The target is a Bacillaceae protein containing an RNA polymerase sigma-70 region 2 domain: MKINKQQLYDIITAKDQSAFELFYDQYEVFLYQTVRCQVSTTEEAERILEDTLKSLWNDPSLLNTFKESRLSLLLAKIIYSILFNPLEKMS

Our starting binder is an antibody Fv: VH: QVQLQESGPGLVKPSETLSLTCTVSGFSDDDSRDSWIRQPPGKGLEWIGYIEDEDSTGFHSPLKSRVTISVDTSKNQFSLKLSSVTAADTAVYYCAKDKEDDDDEHPDFSNNDYWGQGTLVTVSS VL: DIQMTQSPSSLSASVGDRVTITCRASENVLGFVAWYQQKQGKAPKLLLYAANRLADGVPSRFSGSGSGTDYTLTISSLQPEDFATYFCQHYLFTPHTFGQGTKLEIK

The predicted pose of the binder on its target:
Amino acid sequence: MKINKQQLYDIITAKDQSAFELFYDQYEVFLYQTVRCQVSTTEEAERILEDTLKSLWNDPSLLNTFKESRLSLLLAKIIYSILFNPLEKMS
Amino acid sequence: QVQLQESGPGLVKPSETLSLTCTVSGFSDDDSRDSWIRQPPGKGLEWIGYIEDEDSTGFHSPLKSRVTISVDTSKNQFSLKLSSVTAADTAVYYCAKDKEDDDDEHPDFSNNDYWGQGTLVTVSS
Amino acid sequence: DIQMTQSPSSLSASVGDRVTITCRASENVLGFVAWYQQKQGKAPKLLLYAANRLADGVPSRFSGSGSGTDYTLTISSLQPEDFATYFCQHYLFTPHTFGQGTKLEIK
Repeated sequence: MKINKQQLYDIITAKDQSAFELFYDQYEVFLYQTVRCQVSTTEEAERILEDTLKSLWNDPSLLNTFKESRLSLLLAKIIYSILFNPLEKMS
Repeated sequence: QVQLQESGPGLVKPSETLSLTCTVSGFSDDDSRDSWIRQPPGKGLEWIGYIEDEDSTGFHSPLKSRVTISVDTSKNQFSLKLSSVTAADTAVYYCAKDKEDDDDEHPDFSNNDYWGQGTLVTVSS
Repeated sequence: DIQMTQSPSSLSASVGDRVTITCRASENVLGFVAWYQQKQGKAPKLLLYAANRLADGVPSRFSGSGSGTDYTLTISSLQPEDFATYFCQHYLFTPHTFGQGTKLEIK
């Protein structure tokens, strides 16, 4: 069963580490490929992915950054802002 | 099997409102995206917009002020209204729906998996 | 708004040929590109999504690739039933703009 946006928000809010690991297992390949194609090294891609996941874990309100109900597109938009948005320099 | 069917008037007078309904059958109850796309005769595809729920919508920018997309879950239908039509709005109109990914190995990022057959709407004075 | 520019606008090829159609996005779309086949008088049919994922029931001779702004659809060995018009579409941000289409004629 695929974890959706609301389920991920609830998982993070409850600090349910096992369910968060399930989310990671479901989305890891997609997230990595999304970042990897945009940077020059594997090390940079892994660092950006790790930082993104830590940010989500620490602040579930990031899931409300964009008006997007589909979790895949929402995560892609968050990654887009990290990669290309000047405002990411302040976070 | 999922099936989509457009219905509505095939002829609309200029300045009036084009109104179409897409009836969905064979689909499990879920929260997929419901889209409208059009194709003027002999031309390419033009995305009109989508709705997922009342707060999750998107529209083609030039049409945004004239387009309303709505859902009636009790009838398994979603609808398009395009106001103030002109001859430029003559097209075949398609409804489309995303396939929900039910495999844990494949995140939900497909787009417009199912299409209706299309219905021609002519705007004529 | 992100524009999708397809090339070529049309092409002719023989059965068995390898055919490549390209689509360029005016901004990075992070691989959120779909490809559609439309035969004369029919609704479009999804071929590929997320740049390179094959839709259900689509023959393996169809493949997609690309990242960032540049995307391609490849037909590895053209068949007579592949005569159609092909469209790309991005769907990361709204509007979900289509390319203008590529008409493929088989000789």

The site combines a helical surface, including Phe30, Ala76 and Tyr80, with loops bearing Lys2, Glu68, Ser69 and Arg70. I label binder residues HC or LC, for heavy or light chain, and number each chain sequentially. Unlabelled residues belong to the target. Every structure and outcome here is computed by a model, and none is measured.

We begin with HC arginine 33 to tryptophan, and the model predicts impaired binding. The arginine forms a salt bridge with Glu68, though it sits near the like-charged Arg70. Tryptophan lies against Glu68 and hydrogen-bonds to it, which apparently cannot make up for the charge pair.

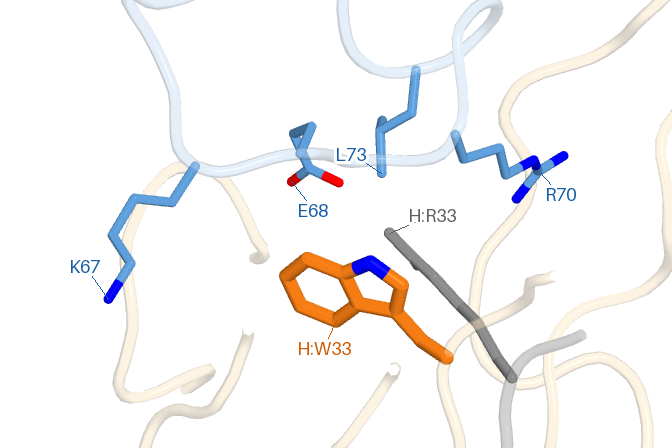
HC arginine 33 to tryptophan near Glu68 and Arg70, with the old side chain gray, the new one orange and target residues blue. Here and below, any dashes link polar atoms that lie close in one sampled model; the description keeps to bonds found in a majority of the models.

From what the model says, HC aspartate 108 to glycine likely has little effect on binding. This CDR-H3 aspartate touches Lys2 and hydrogen-bonds with Arg70 and Ser72, whereas glycine only grazes the latter two. A new salt bridge from HC Glu52 to Arg70 may compensate.

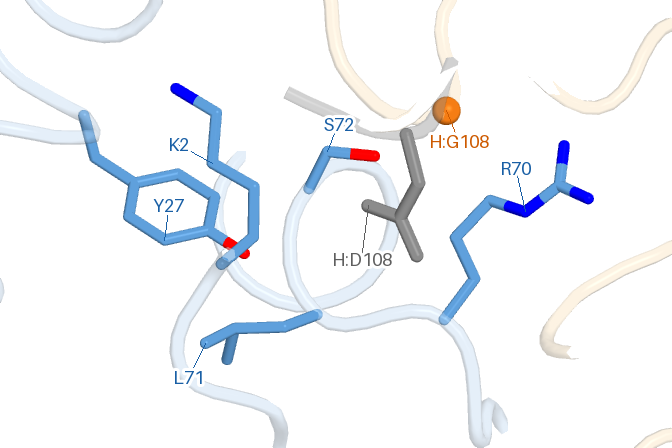
HC aspartate 108 to glycine, with Lys2, Arg70 and Ser72.

With HC serine 56 to asparagine, predicted affinity rises over the best design so far. This CDR-H2 position gives up its hydrogen bond to Ser69, but neighbouring HC Asp55 gains a backbone hydrogen bond to Lys67. The benefit may therefore lie in how the loop settles. We keep the asparagine.

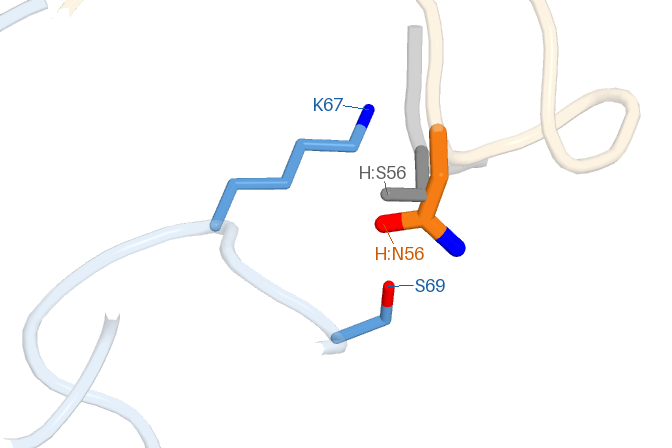
HC serine 56 to asparagine, beside Lys67 and Ser69.

Next comes LC leucine 92 to asparagine, modelled as a much weaker binder. The CDR-L3 leucine only brushes Leu73, Ala76, Lys77 and Tyr80. Asparagine makes a backbone hydrogen bond to Lys77, and the whole pose shifts. A polar group may sit poorly against this largely nonpolar patch.

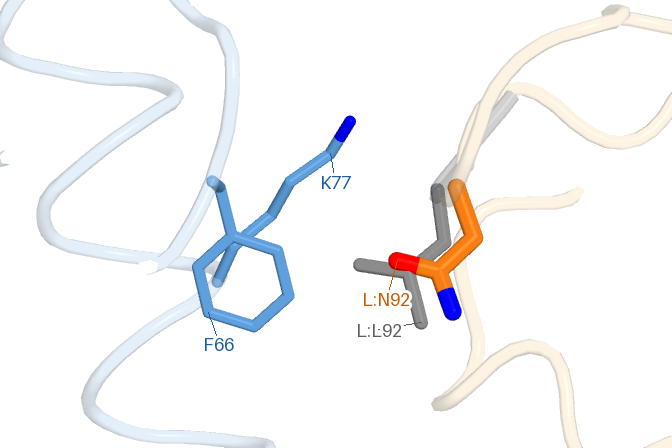
LC leucine 92 to asparagine near Phe66 and Lys77, with the old binder laid onto the new pose.

The computed outcome of HC aspartate 104 to tyrosine is a large loss. The aspartate has no stable contact here, while tyrosine reaches Met1, Lys2 and Gln26 and hydrogen-bonds to the N-terminal backbone. HC Phe109 leaves Ser72, but the contacts hardly explain so large a drop.

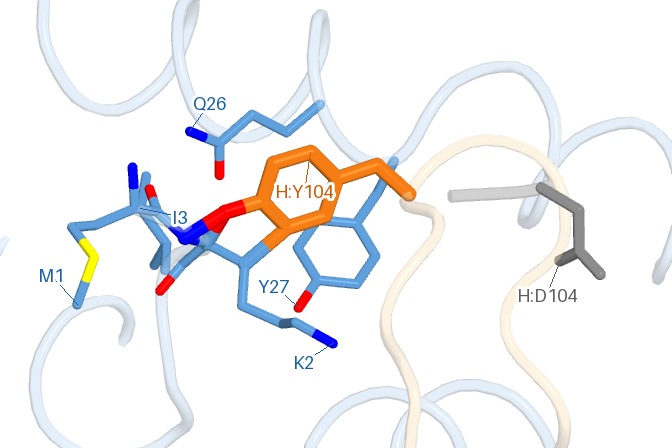
HC aspartate 104 to tyrosine near Met1, Lys2 and Gln26, with the old binder laid onto the new pose.

For LC asparagine 28 to arginine, the model reports impaired binding. Both versions of this CDR-L1 residue hydrogen-bond to Gln38 and rest against Phe84, so the added length and charge bring no new partner. HC Pro107 loses touch with Phe30, which may contribute.

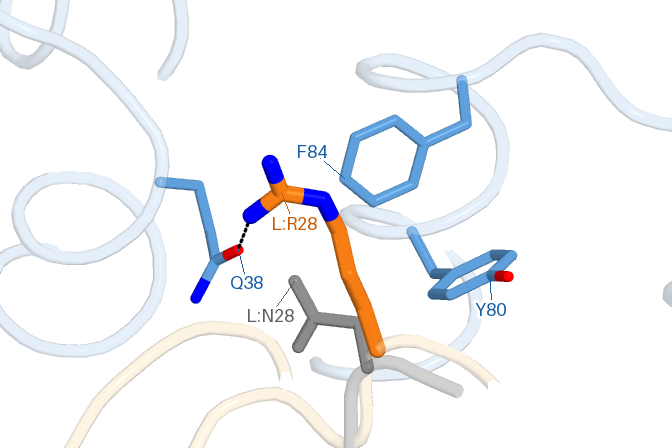
LC asparagine 28 to arginine, with Gln38, Tyr80 and Phe84.

HC aspartate 101 to serine likely enhances binding, the model says. The aspartate has no steady partner by now, and serine just reaches Lys2. Nearby, HC Asp103 gains a backbone hydrogen bond to Lys2, and HC His106 bonds to Gln33. Removing a charge may help this very acidic CDR-H3 settle. The serine is carried forward.

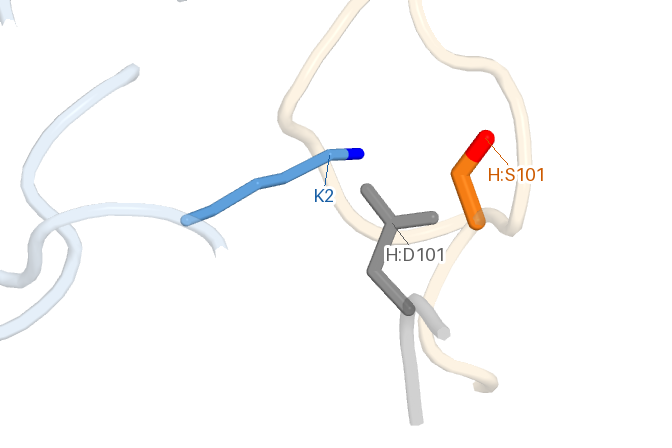
HC aspartate 101 to serine, beside Lys2.

With HC proline 107 to isoleucine, predicted affinity falls sharply. Proline nestles against Lys2, Tyr27 and Phe30, with a backbone hydrogen bond to Ser72. Isoleucine touches only Phe30 and Ser72, and contacts with Arg70 disappear elsewhere. The rigid ring probably shapes CDR-H3 for this surface.

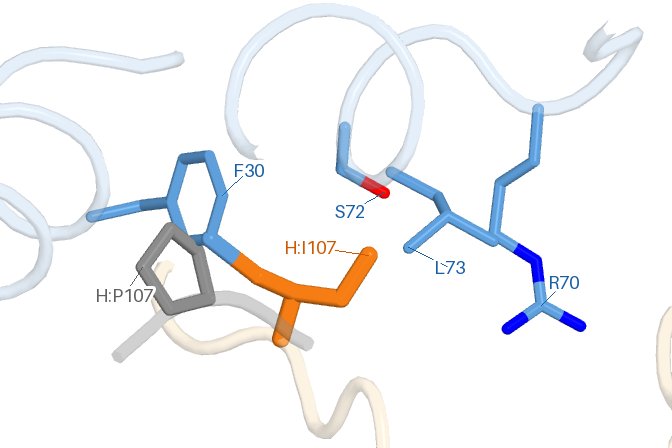
HC proline 107 to isoleucine near Phe30, Arg70 and Ser72, with the old binder laid onto the new pose.

HC arginine 33 to tryptophan returns, now with HC Asn56 and HC Ser101 in place, and is modelled as a much weaker binder. This time the ring lies against Arg70 and Leu73. The Glu68 salt bridge again disappears, as do CDR-H3 hydrogen bonds to Lys2 and Gln33. Both trials suggest that a bulky aromatic is a poor substitute for arginine here.

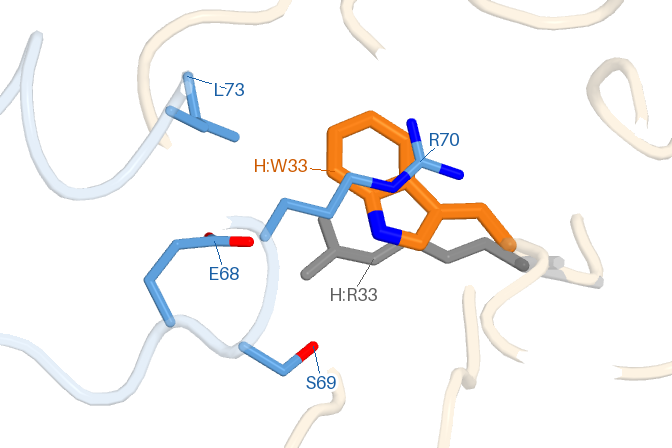
HC arginine 33 to tryptophan, with Glu68, Arg70 and Leu73.

The computed outcome of HC glutamate 52 to aspartate is essentially no change. The shorter acid keeps a hydrogen bond to Ser69 and also engages its backbone, but sits near the like-charged Glu68. HC Glu54 gains a salt bridge with Lys5 while HC Arg33 loses its own with Glu68, so gains and losses seem to cancel.

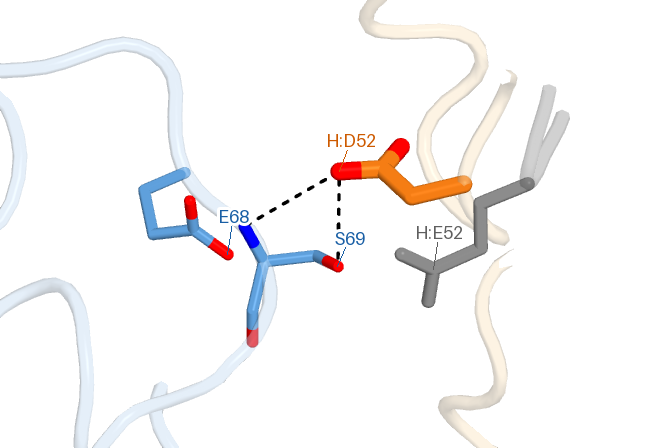
HC glutamate 52 to aspartate, beside Glu68 and Ser69.

For LC leucine 30 to methionine, the model reports roughly unaltered binding. Leucine fits against Thr34, Gln38, Ala76 and Tyr80. Methionine keeps Gln38 and Tyr80 and trades the others for Ile79, suggesting that either hydrophobic side chain can cover this patch.

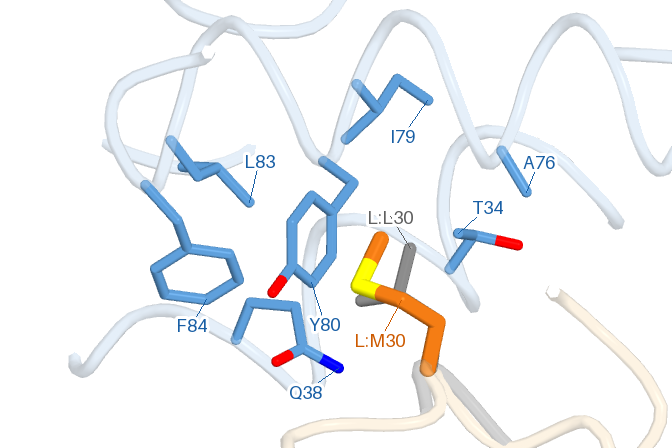
LC leucine 30 to methionine, among Thr34, Gln38, Ala76, Ile79 and Tyr80.

According to the model, HC phenylalanine 109 to serine likely makes little difference. The ring leans on Arg70 in this design, and serine scarcely reaches Ser72. Its neighbours HC Asp108 and HC Ser110 gain backbone hydrogen bonds to Ser72 and Arg70, perhaps offsetting the missing ring.

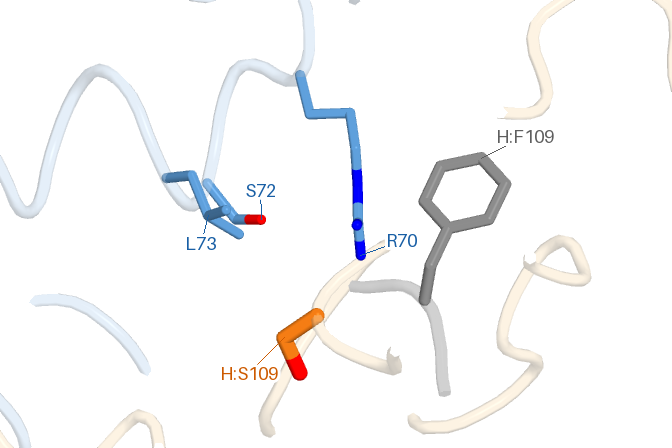
HC phenylalanine 109 to serine, with Arg70, Ser72 and Leu73.

With HC glutamate 105 to serine, predicted affinity falls. Glutamate skims Val29 and Phe30, and serine skims only Val29. Such faint contacts do not explain the result, but we do see that removing an acid from CDR-H3 is not always favored.

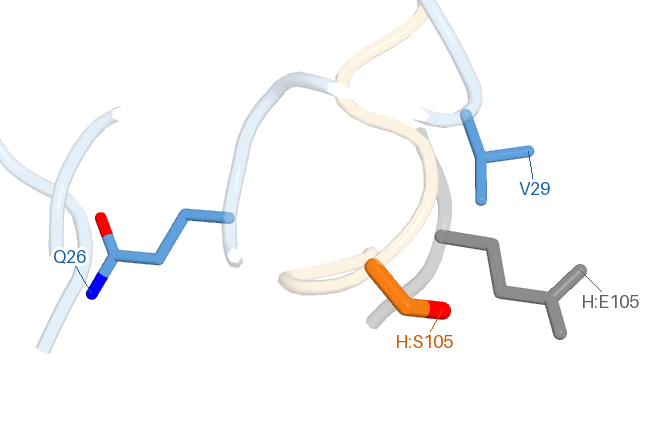
HC glutamate 105 to serine, near Gln26 and Val29.

One position along, HC histidine 106 to glutamate is modelled as the stronger binder. Histidine's hydrogen bond to Gln33 gives way to a backbone hydrogen bond to Lys2. HC Ser101 also bonds to Lys2, and HC Asp108 forms a salt bridge with Arg70. Although HC Pro107 loses some contact, the loop seems better arranged around these basic residues. This becomes the best design so far.

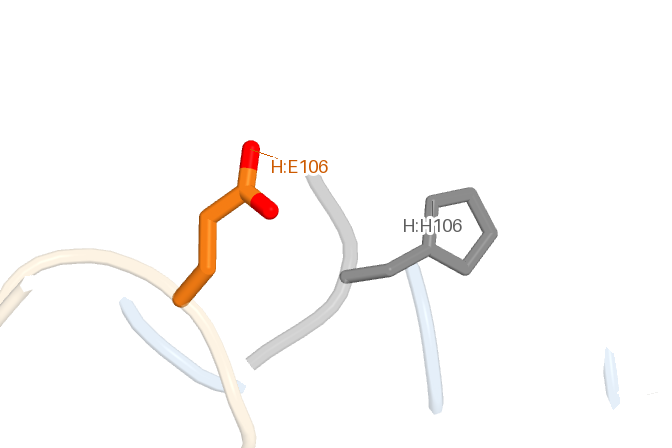
HC histidine 106 to glutamate, with the old binder laid onto the new pose and no target residue close enough to draw.

The computed outcome of LC phenylalanine 93 to tyrosine is a large loss. Phenylalanine lies against Lys77, Tyr80 and Lys89. Tyrosine meets Phe66 instead, in a shifted pose where HC Ser101 and HC Glu106 let go of Lys2. The original spot may have no room or partner for the added hydroxyl.

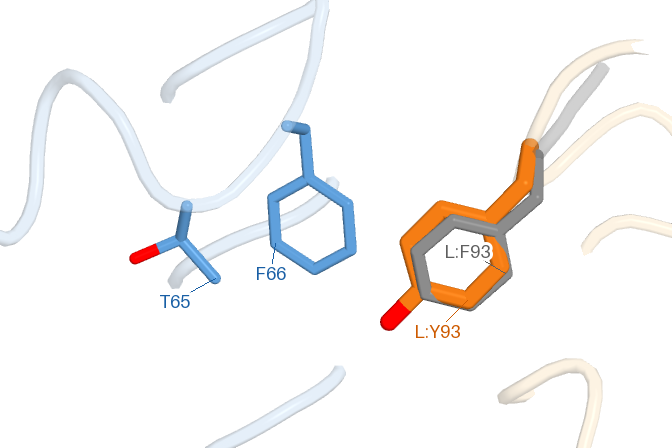
LC phenylalanine 93 to tyrosine near Thr65 and Phe66, with the old binder laid onto the new pose.

For LC glutamate 27 to glutamine, the model reports much the same binding. The amide preserves the hydrogen bond to Tyr80 but gives up the salt bridge with Lys89. That charge pair, near the target's C-terminus, apparently adds little.

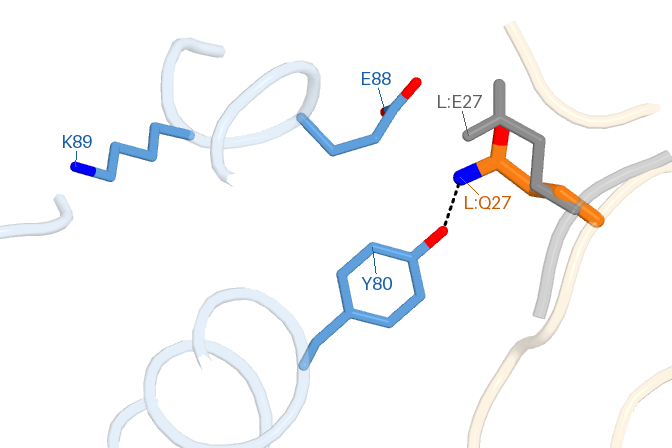
LC glutamate 27 to glutamine, with Tyr80 and Lys89.

HC aspartate 98 to asparagine likely diminishes binding, by the model's account. Aspartate forms a salt bridge with Arg70, which the neutral asparagine hardly reaches. Light-chain contacts with Tyr80 and Ala76 also slip. Because size barely changes, the charge is probably what matters.

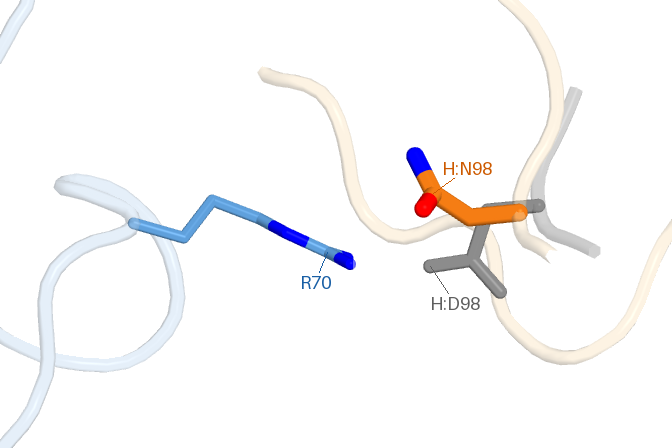
HC aspartate 98 to asparagine, beside Arg70.

With LC leucine 92 to aspartate, predicted affinity falls steeply. Leucine rests on Ala76, but the model cannot place the variant with confidence, so its contacts are unknown. Taken with the earlier asparagine, this suggests that the position needs a nonpolar side chain.

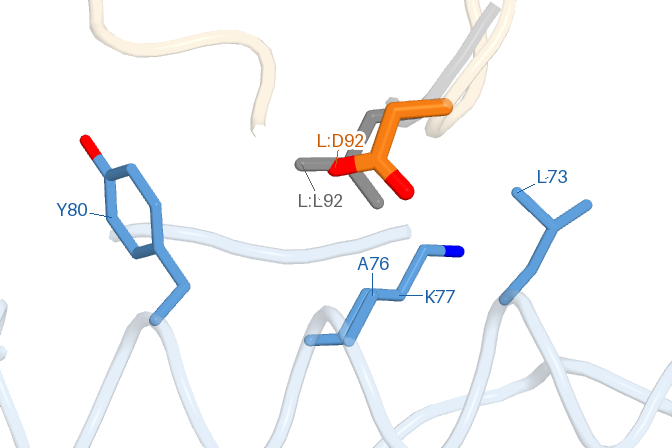
LC leucine 92 to aspartate near Leu73, Ala76, Lys77 and Tyr80, with the variant laid onto the earlier design's pose.

The best design overall carries HC serine 56 to asparagine, HC aspartate 101 to serine and HC histidine 106 to glutamate. It is predicted to bind far better than the start, and the model is confident in its interface.

Here is its sequence: VH: QVQLQESGPGLVKPSETLSLTCTVSGFSDDDSRDSWIRQPPGKGLEWIGYIEDEDNTGFHSPLKSRVTISVDTSKNQFSLKLSSVTAADTAVYYCAKDKESDDDEEPDFSNNDYWGQGTLVTVSS VL: DIQMTQSPSSLSASVGDRVTITCRASENVLGFVAWYQQKQGKAPKLLLYAANRLADGVPSRFSGSGSGTDYTLTISSLQPEDFATYFCQHYLFTPHTFGQGTKLEIK

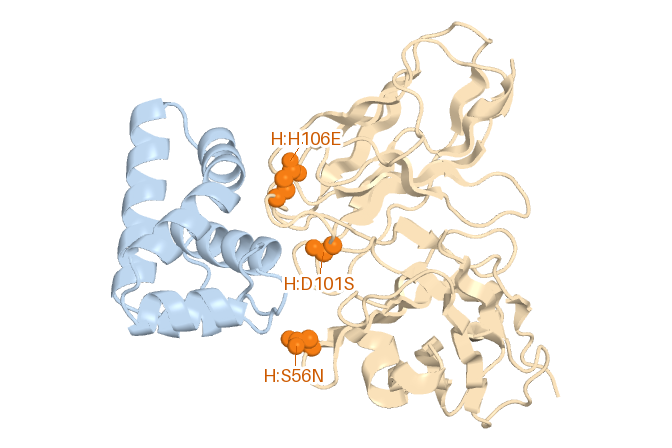
The final complex, with the target pale blue, the binder pale orange and side chains that differ from the start as orange spheres.

So what does this target want? On its helices, the predictions favor nonpolar side chains: LC Leu92 against Ala76, LC Phe93 against Lys77 and Tyr80, leucine or methionine at LC position 30, and the rigid HC Pro107 against Tyr27 and Phe30. LC Phe32 also covers this surface but is untested.

On its loops, they favor polar and charged partners: acidic HC Asp98 facing Arg70, small HC Ser101 and the backbone of HC Glu106 holding Lys2, and HC Asn56 beside Ser69, where either acid serves at HC position 52. They also favor keeping HC Arg33, HC Asp104, HC Glu105 and the compact LC Asn28, while HC positions 108 and 109 and LC position 27 tolerate the mutations tried.

The predictions argue against polar groups at LC positions 92 and 93, bulky aromatics at HC positions 33 and 104, replacing HC Pro107 with isoleucine, and neutralizing HC Asp98. Each favored mutation comes with new bonds made by its neighbours, so judge a change by what the whole loop does.